Scientist: The target is an HTH LytTR-type domain-containing protein from Lachnospiraceae: MRRNRQLFINTRNRGITIDADKILYIESVSRKVKIHTMQEIVEAYAALGELERQLGGSFYRCHRGYLVNMAHIREYKSDCITLTGGDTVYLTKKKYGEFVNTYMWYLQNGGAFSV

The starting minibinder is: QSAAAERASDILFDFLQSQVKEQGEVDLAAANAEYERVVATLSSPEDRAEVKFIFERIIKFFQRKAAKLRQ

Co-folded model of the target and the binder:
Amino acid sequence: MRRNRQLFINTRNRGITIDADKILYIESVSRKVKIHTMQEIVEAYAALGELERQLGGSFYRCHRGYLVNMAHIREYKSDCITLTGGDTVYLTKKKYGEFVNTYMWYLQNGGAFSV
Amino acid sequence: QSAAAERASDILFDFLQSQVKEQGEVDLAAANAEYERVVATLSSPEDRAEVKFIFERIIKFFQRKAAKLRQ
């Protein structure tokens, strides 16, 4: 049985549970993150590095300010990754080679298994 | 890659991201002014060259991002 990972964000006055499969990417803005989901953007106080550890292997840190869900990548170029829905995030030159290797492994290991 | 060049590049990235987020476009005059301010803090010619390369790269990225927002 495949287990969908959930991200729980506990803020001062609310708790928010987000299905990881619904997350497109997360960006860091000041001391907050913006979690871009298929339906909405959720803001919370959180560190991107902590979310990276919680979300695990389908998420890739392509820049200090961006964490992308490889399940939702539509396209990549030498300097950016495009998510479903059309949003782009920056991909550093330093990370490009590692990203391509990681993404190819992800696709080969059932990440985008298709006909 | 030096920690000083990395910090400088991060400052420039955040500056450009803020411009596009708030104004929908890159203000090249303001971006170049921020670049000069940041580069002035670097003593190493290697660091300055690296930051110049990165700045030109992120300018192109944010110009494309801004253009997509107008479509």

All structures and binding effects here are predicted rather than measured.

The binder's Phe13, in helix 1, rests against target His63, Tyr66 and Tyr90. Is the F13Q variant better, worse or the same?

Colleague: Far worse, by prediction, and no reliable bound arrangement emerges. Flexible, polar glutamine probably cannot replace a ring against that aromatic patch. The starting design remains the parent.

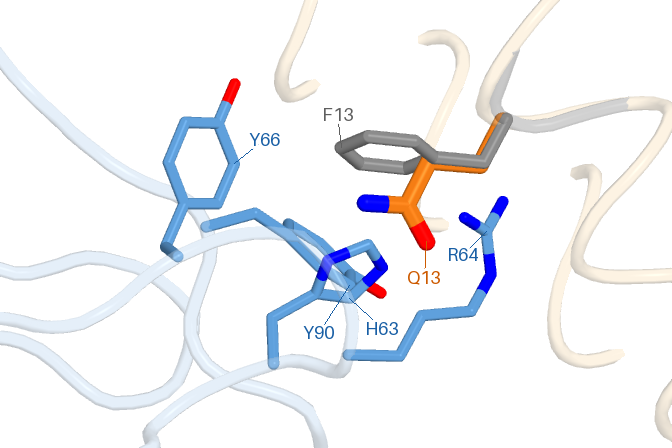
F13Q overlaid on the parent's pose near target His63, Arg64, Tyr66 and Tyr90, with the old side chain gray, the new orange and target residues blue. Dashes in these pictures mark polar contacts in a single prediction; only those that persist from model to model count as bonds in the text.

Scientist: The binder's own Arg64, in helix 3, forms a salt bridge with target Asp79. If R64Q were made, would binding suffer?

Colleague: Yes, predicted binding suffers, and the binder's placement becomes uncertain. The charge pair likely helps anchor it, so arginine stays.

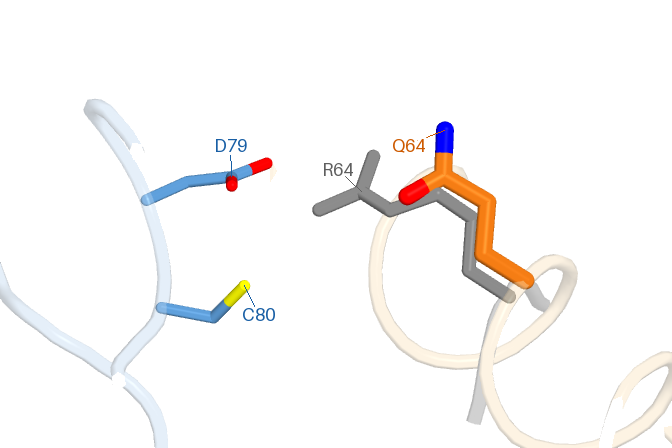
R64Q beside target Asp79 and Cys80.

Scientist: Binder Gln17, in helix 1, hydrogen-bonds to target Tyr66. Does Q17K disrupt association?

Colleague: No, association is predicted to improve. Lysine forms a salt bridge with target Glu27 and a hydrogen bond to the Ser28 backbone. Engaging that strand probably helps, and this variant becomes the parent.

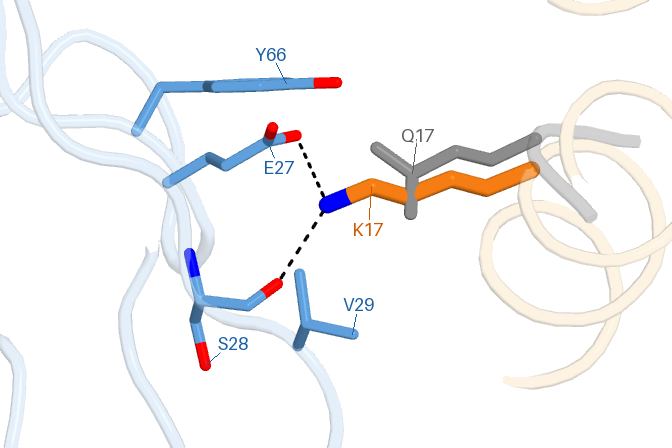
Q17K with target Glu27, Ser28, Val29 and Tyr66.

Scientist: What's the likely effect of F13H, which puts a different ring against target His63, Tyr66 and Tyr90?

Colleague: Likely a large loss in binding, with no dependable pose predicted. Histidine is smaller and more polar than phenylalanine, and this parent apparently cannot afford poorer packing there. The mutation is set aside.

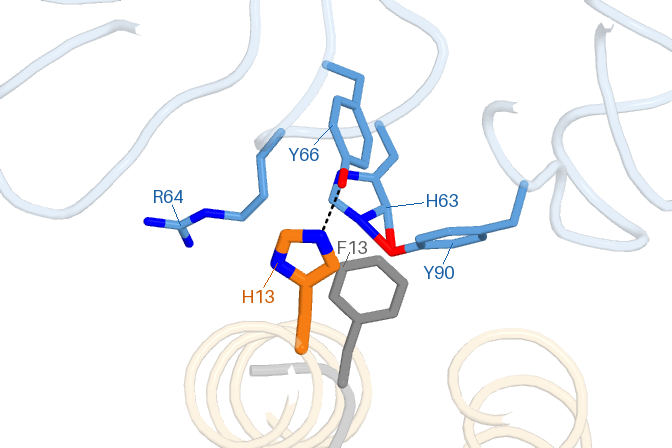
F13H among target His63, Arg64, Tyr66 and Tyr90.

Scientist: Binder Phe53, in helix 3, lies against target Lys93. Does F53D reduce the binder's hold?

Colleague: No, the modelled hold becomes firmer. Aspartate makes a salt bridge with Lys93, although binder Arg57 stops packing against target Asp79. The lysine seems to prefer an opposite charge to a hydrophobic neighbor. Asp53 carries forward.

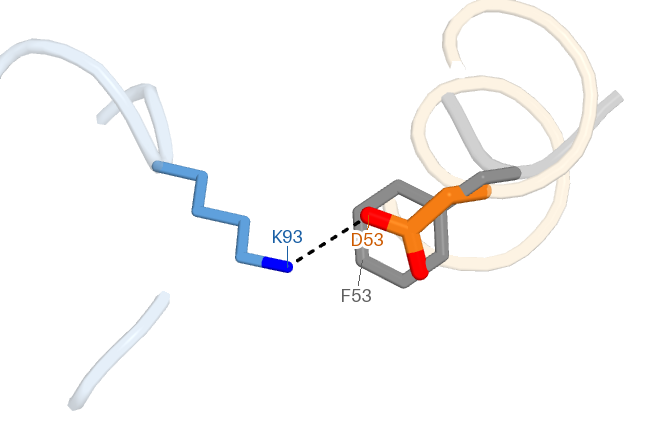
F53D beside target Lys93.

Scientist: Next door, binder Ile54 has no consistent target contact. Should the I54E variant bind worse than the parent?

Colleague: No, it is expected to bind better. Glutamate hydrogen-bonds to target Tyr90 and packs against it and Thr92. Binder Arg57 also settles against target Asp79 and Tyr90, while binder Lys17 gains a hydrogen bond to target Tyr66. Recruiting an idle position probably tightens the surrounding interface. This is the new parent.

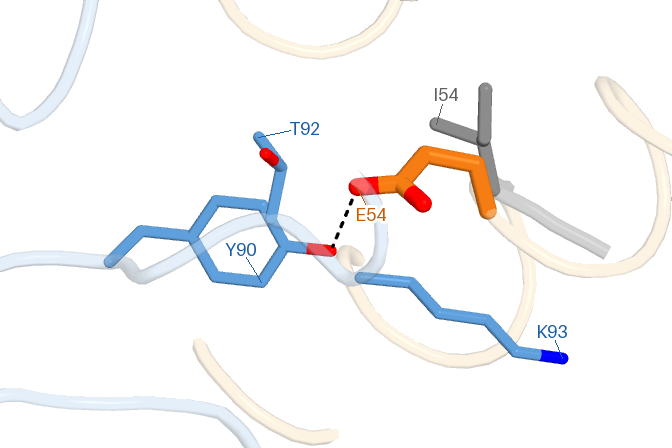
I54E with target Tyr90, Thr92 and Lys93.

Scientist: Binder Phe13 still meets the aromatic patch, and Lys21, also in helix 1, sits near the like-charged target Lys34. Is F13H+K21I better, worse or the same?

Colleague: Better, the predictions say, and both mutations carry forward. His13 packs against target His63, Tyr66 and Tyr90 and hydrogen-bonds to Tyr66, while binder Lys17 loses its bond to that tyrosine. Ile21 rests on target Val29.

Trading repulsion for hydrophobic contact may help, and a better-anchored interface may accommodate the histidine that fared so poorly before. But neither mutation appears alone on this parent, so neither can take the credit.

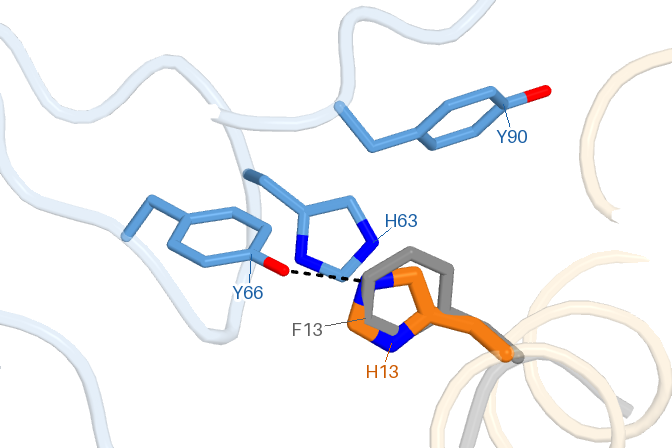
F13H with target His63, Tyr66 and Tyr90.

Scientist: Binder Asp10, in helix 1, packs and forms a salt bridge with target Arg64, while Ile58, in binder helix 3, touches target Tyr90. Would binding suffer with D10N+I58Q?

Colleague: No, it is predicted to hold steady, and the parent stays. Both new residues keep the packing, though the salt bridge goes. That bridge may be dispensable, but paired mutations can mask each other.

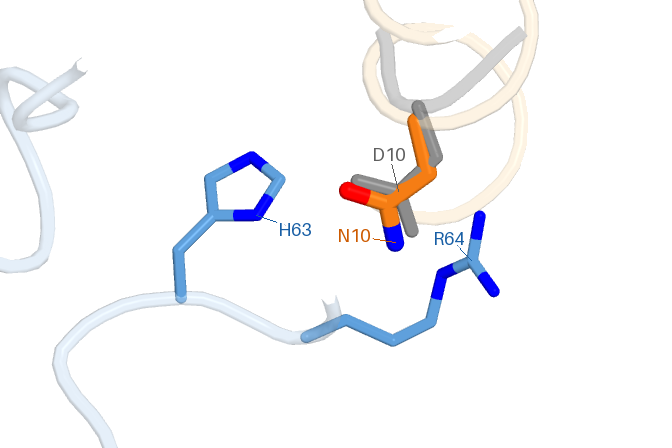
D10N near target His63 and Arg64.

Scientist: Binder Lys17 pairs with target Glu27 and bonds to the Ser28 backbone. Does reverting it with K17Q disrupt association?

Colleague: No, computed association is essentially unaffected. Glutamine now hydrogen-bonds to both partners, unlike in the starting design, suggesting that reaching them matters more than charge. Elsewhere, binder Lys68 touches target Gly86 and nears the like-charged Arg74. The parent keeps lysine.

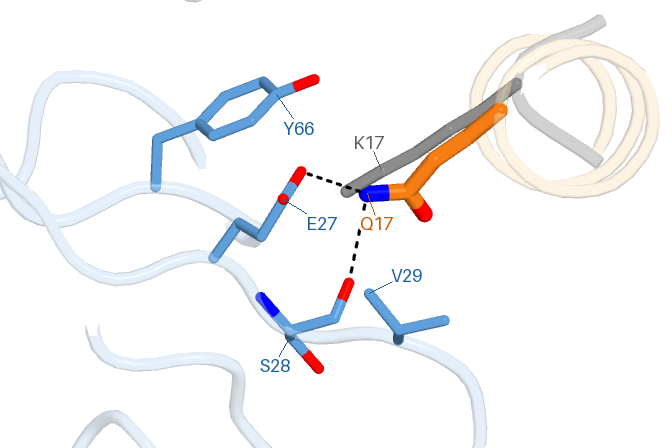
K17Q with target Glu27, Ser28, Val29 and Tyr66.

Scientist: Binder Glu6, early in helix 1, makes a salt bridge with target Lys94. What's the likely effect of E6R?

Colleague: Likely no real change in predicted binding. Arginine finds no lasting contact, while binder Glu50 comes to lie against target Lys94. That may compensate, or the bridge may contribute little. Glu6 stays.

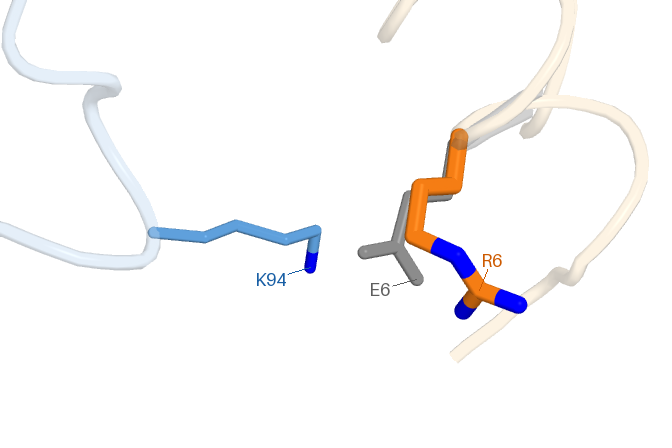
E6R near target Lys94.

Scientist: Back at binder Lys17, with its links to target Glu27 and Ser28, does K17V reduce the hold?

Colleague: Yes, the modelled hold is reduced. Valine loses both links and only grazes target Tyr66. This position seems to need a long side chain that donates hydrogen bonds, as lysine and glutamine do. The parent is unchanged.

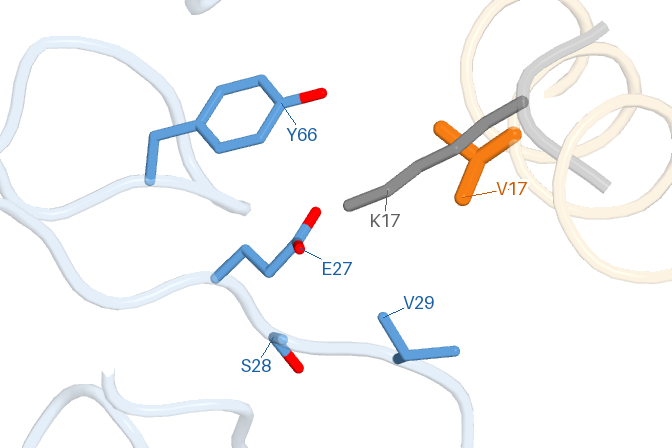
K17V with target Glu27, Ser28, Val29 and Tyr66.

Scientist: Binder Asp14, in helix 1, forms a salt bridge with target Arg64, and Lys68, in binder helix 3, hydrogen-bonds to the target's Gly86 backbone. Should D14P+K68R bind worse?

Colleague: Yes, it is expected to bind worse, so it is dropped. Neither new residue keeps a stable target contact. Binder His13 loses its bond to target Tyr66, and binder Glu54 its packing with target Thr92. In exchange, binder Lys17 bonds to Tyr66 and binder Glu6 packs against target Lys94. Proline may distort the helix, but its effect cannot be separated from the arginine's.

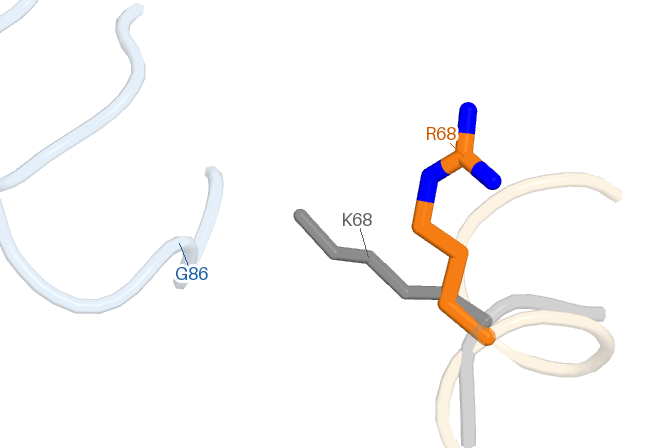
K68R near target Gly86.

Scientist: Binder Phe61, in helix 3, nestles against target Cys80, Thr88, Val89 and Tyr90. Is F61Y better, worse or the same?

Colleague: About the same, as computed. Tyrosine preserves that packing and hydrogen-bonds to Thr88's side chain and backbone. However, binder Arg57 loses its packing with target Tyr90, and binder Lys68 its bond to target Gly86. Gains and losses plausibly cancel, and Phe61 stays.

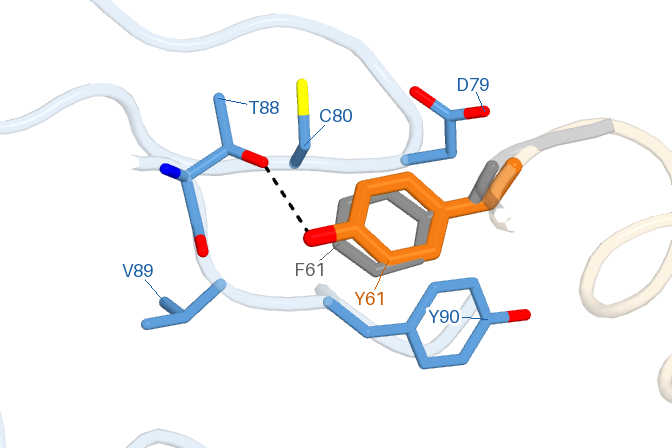
F61Y among target Asp79, Cys80, Thr88, Val89 and Tyr90.

Scientist: Binder Asp53 has its salt bridge to target Lys93. If D53E were made, would binding suffer?

Colleague: No, predicted binding holds steady. Glutamate keeps the bridge and adds packing against the lysine, so charge appears to matter more than length. The parent retains aspartate.

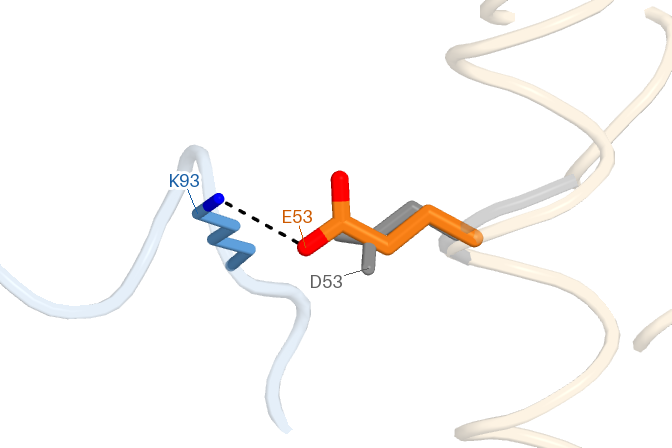
D53E beside target Lys93.

Scientist: Binder Asp10 still touches target Arg64 and pairs with its charge. Does D10S disrupt association?

Colleague: No, modelled association is about the same. Serine only brushes that arginine, and binder Asp14 loses its bridge to it too. These charge pairs seem to add little, perhaps because water competes for them. The parent stands.

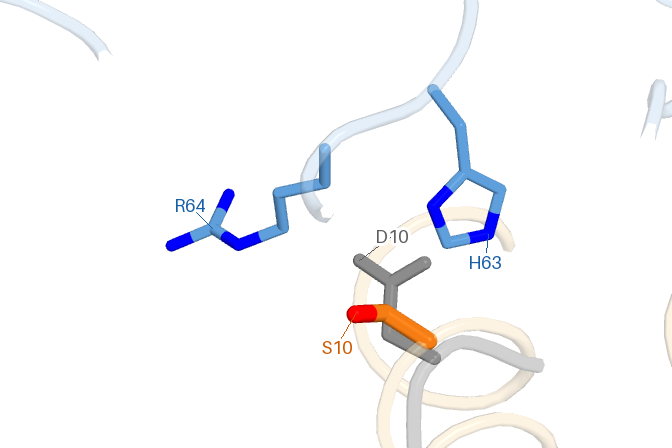
D10S near target His63 and Arg64.

Scientist: What's the likely effect of F61S, at the binder ring that meets target Cys80, Thr88, Val89 and Tyr90?

Colleague: Likely a large loss in predicted binding, so it is not kept. Serine touches only Tyr90. Since tyrosine is tolerated, the trouble is probably the missing ring surface rather than the hydroxyl.

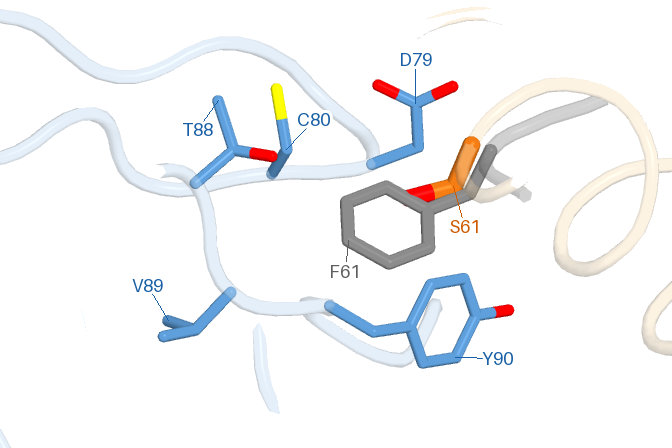
F61S among target Asp79, Cys80, Thr88, Val89 and Tyr90.

Scientist: Which design comes out best overall?

Colleague: The one carrying F13H+Q17K+K21I+F53D+I54E, which has a confidently modelled interface and is predicted to bind far better than the start: QSAAAERASDILHDFLKSQVIEQGEVDLAAANAEYERVVATLSSPEDRAEVKDEFERIIKFFQRKAAKLRQ

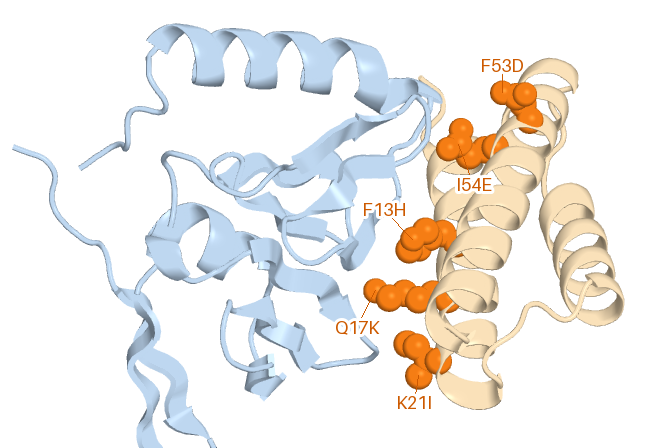
The final complex, with the target pale blue, the binder pale orange and side chains that differ from the start as orange spheres.

Scientist: So what does this target want from a binder?

Colleague: The predictions favor rings at binder positions 13 and 61, both touching target Tyr90. Position 61 takes phenylalanine or tyrosine. Position 13 takes phenylalanine, with histidine succeeding only in the design that also has Ile21, Asp53 and Glu54.

Around those rings, they favor a long hydrogen-bond donor at 17 for target Glu27 and Ser28, either acid at 53 for target Lys93, glutamate at 54 for target Tyr90, and arginine at 64 for target Asp79. A hydrophobic residue at 21 may suit target Val29. Binder Arg57 is well connected, though no variant tests it, while the charges at 6 and 10 look negotiable.

They argue against removing either ring, putting valine at 17 or neutralizing binder Arg64 and, less certainly, against proline within helix 1.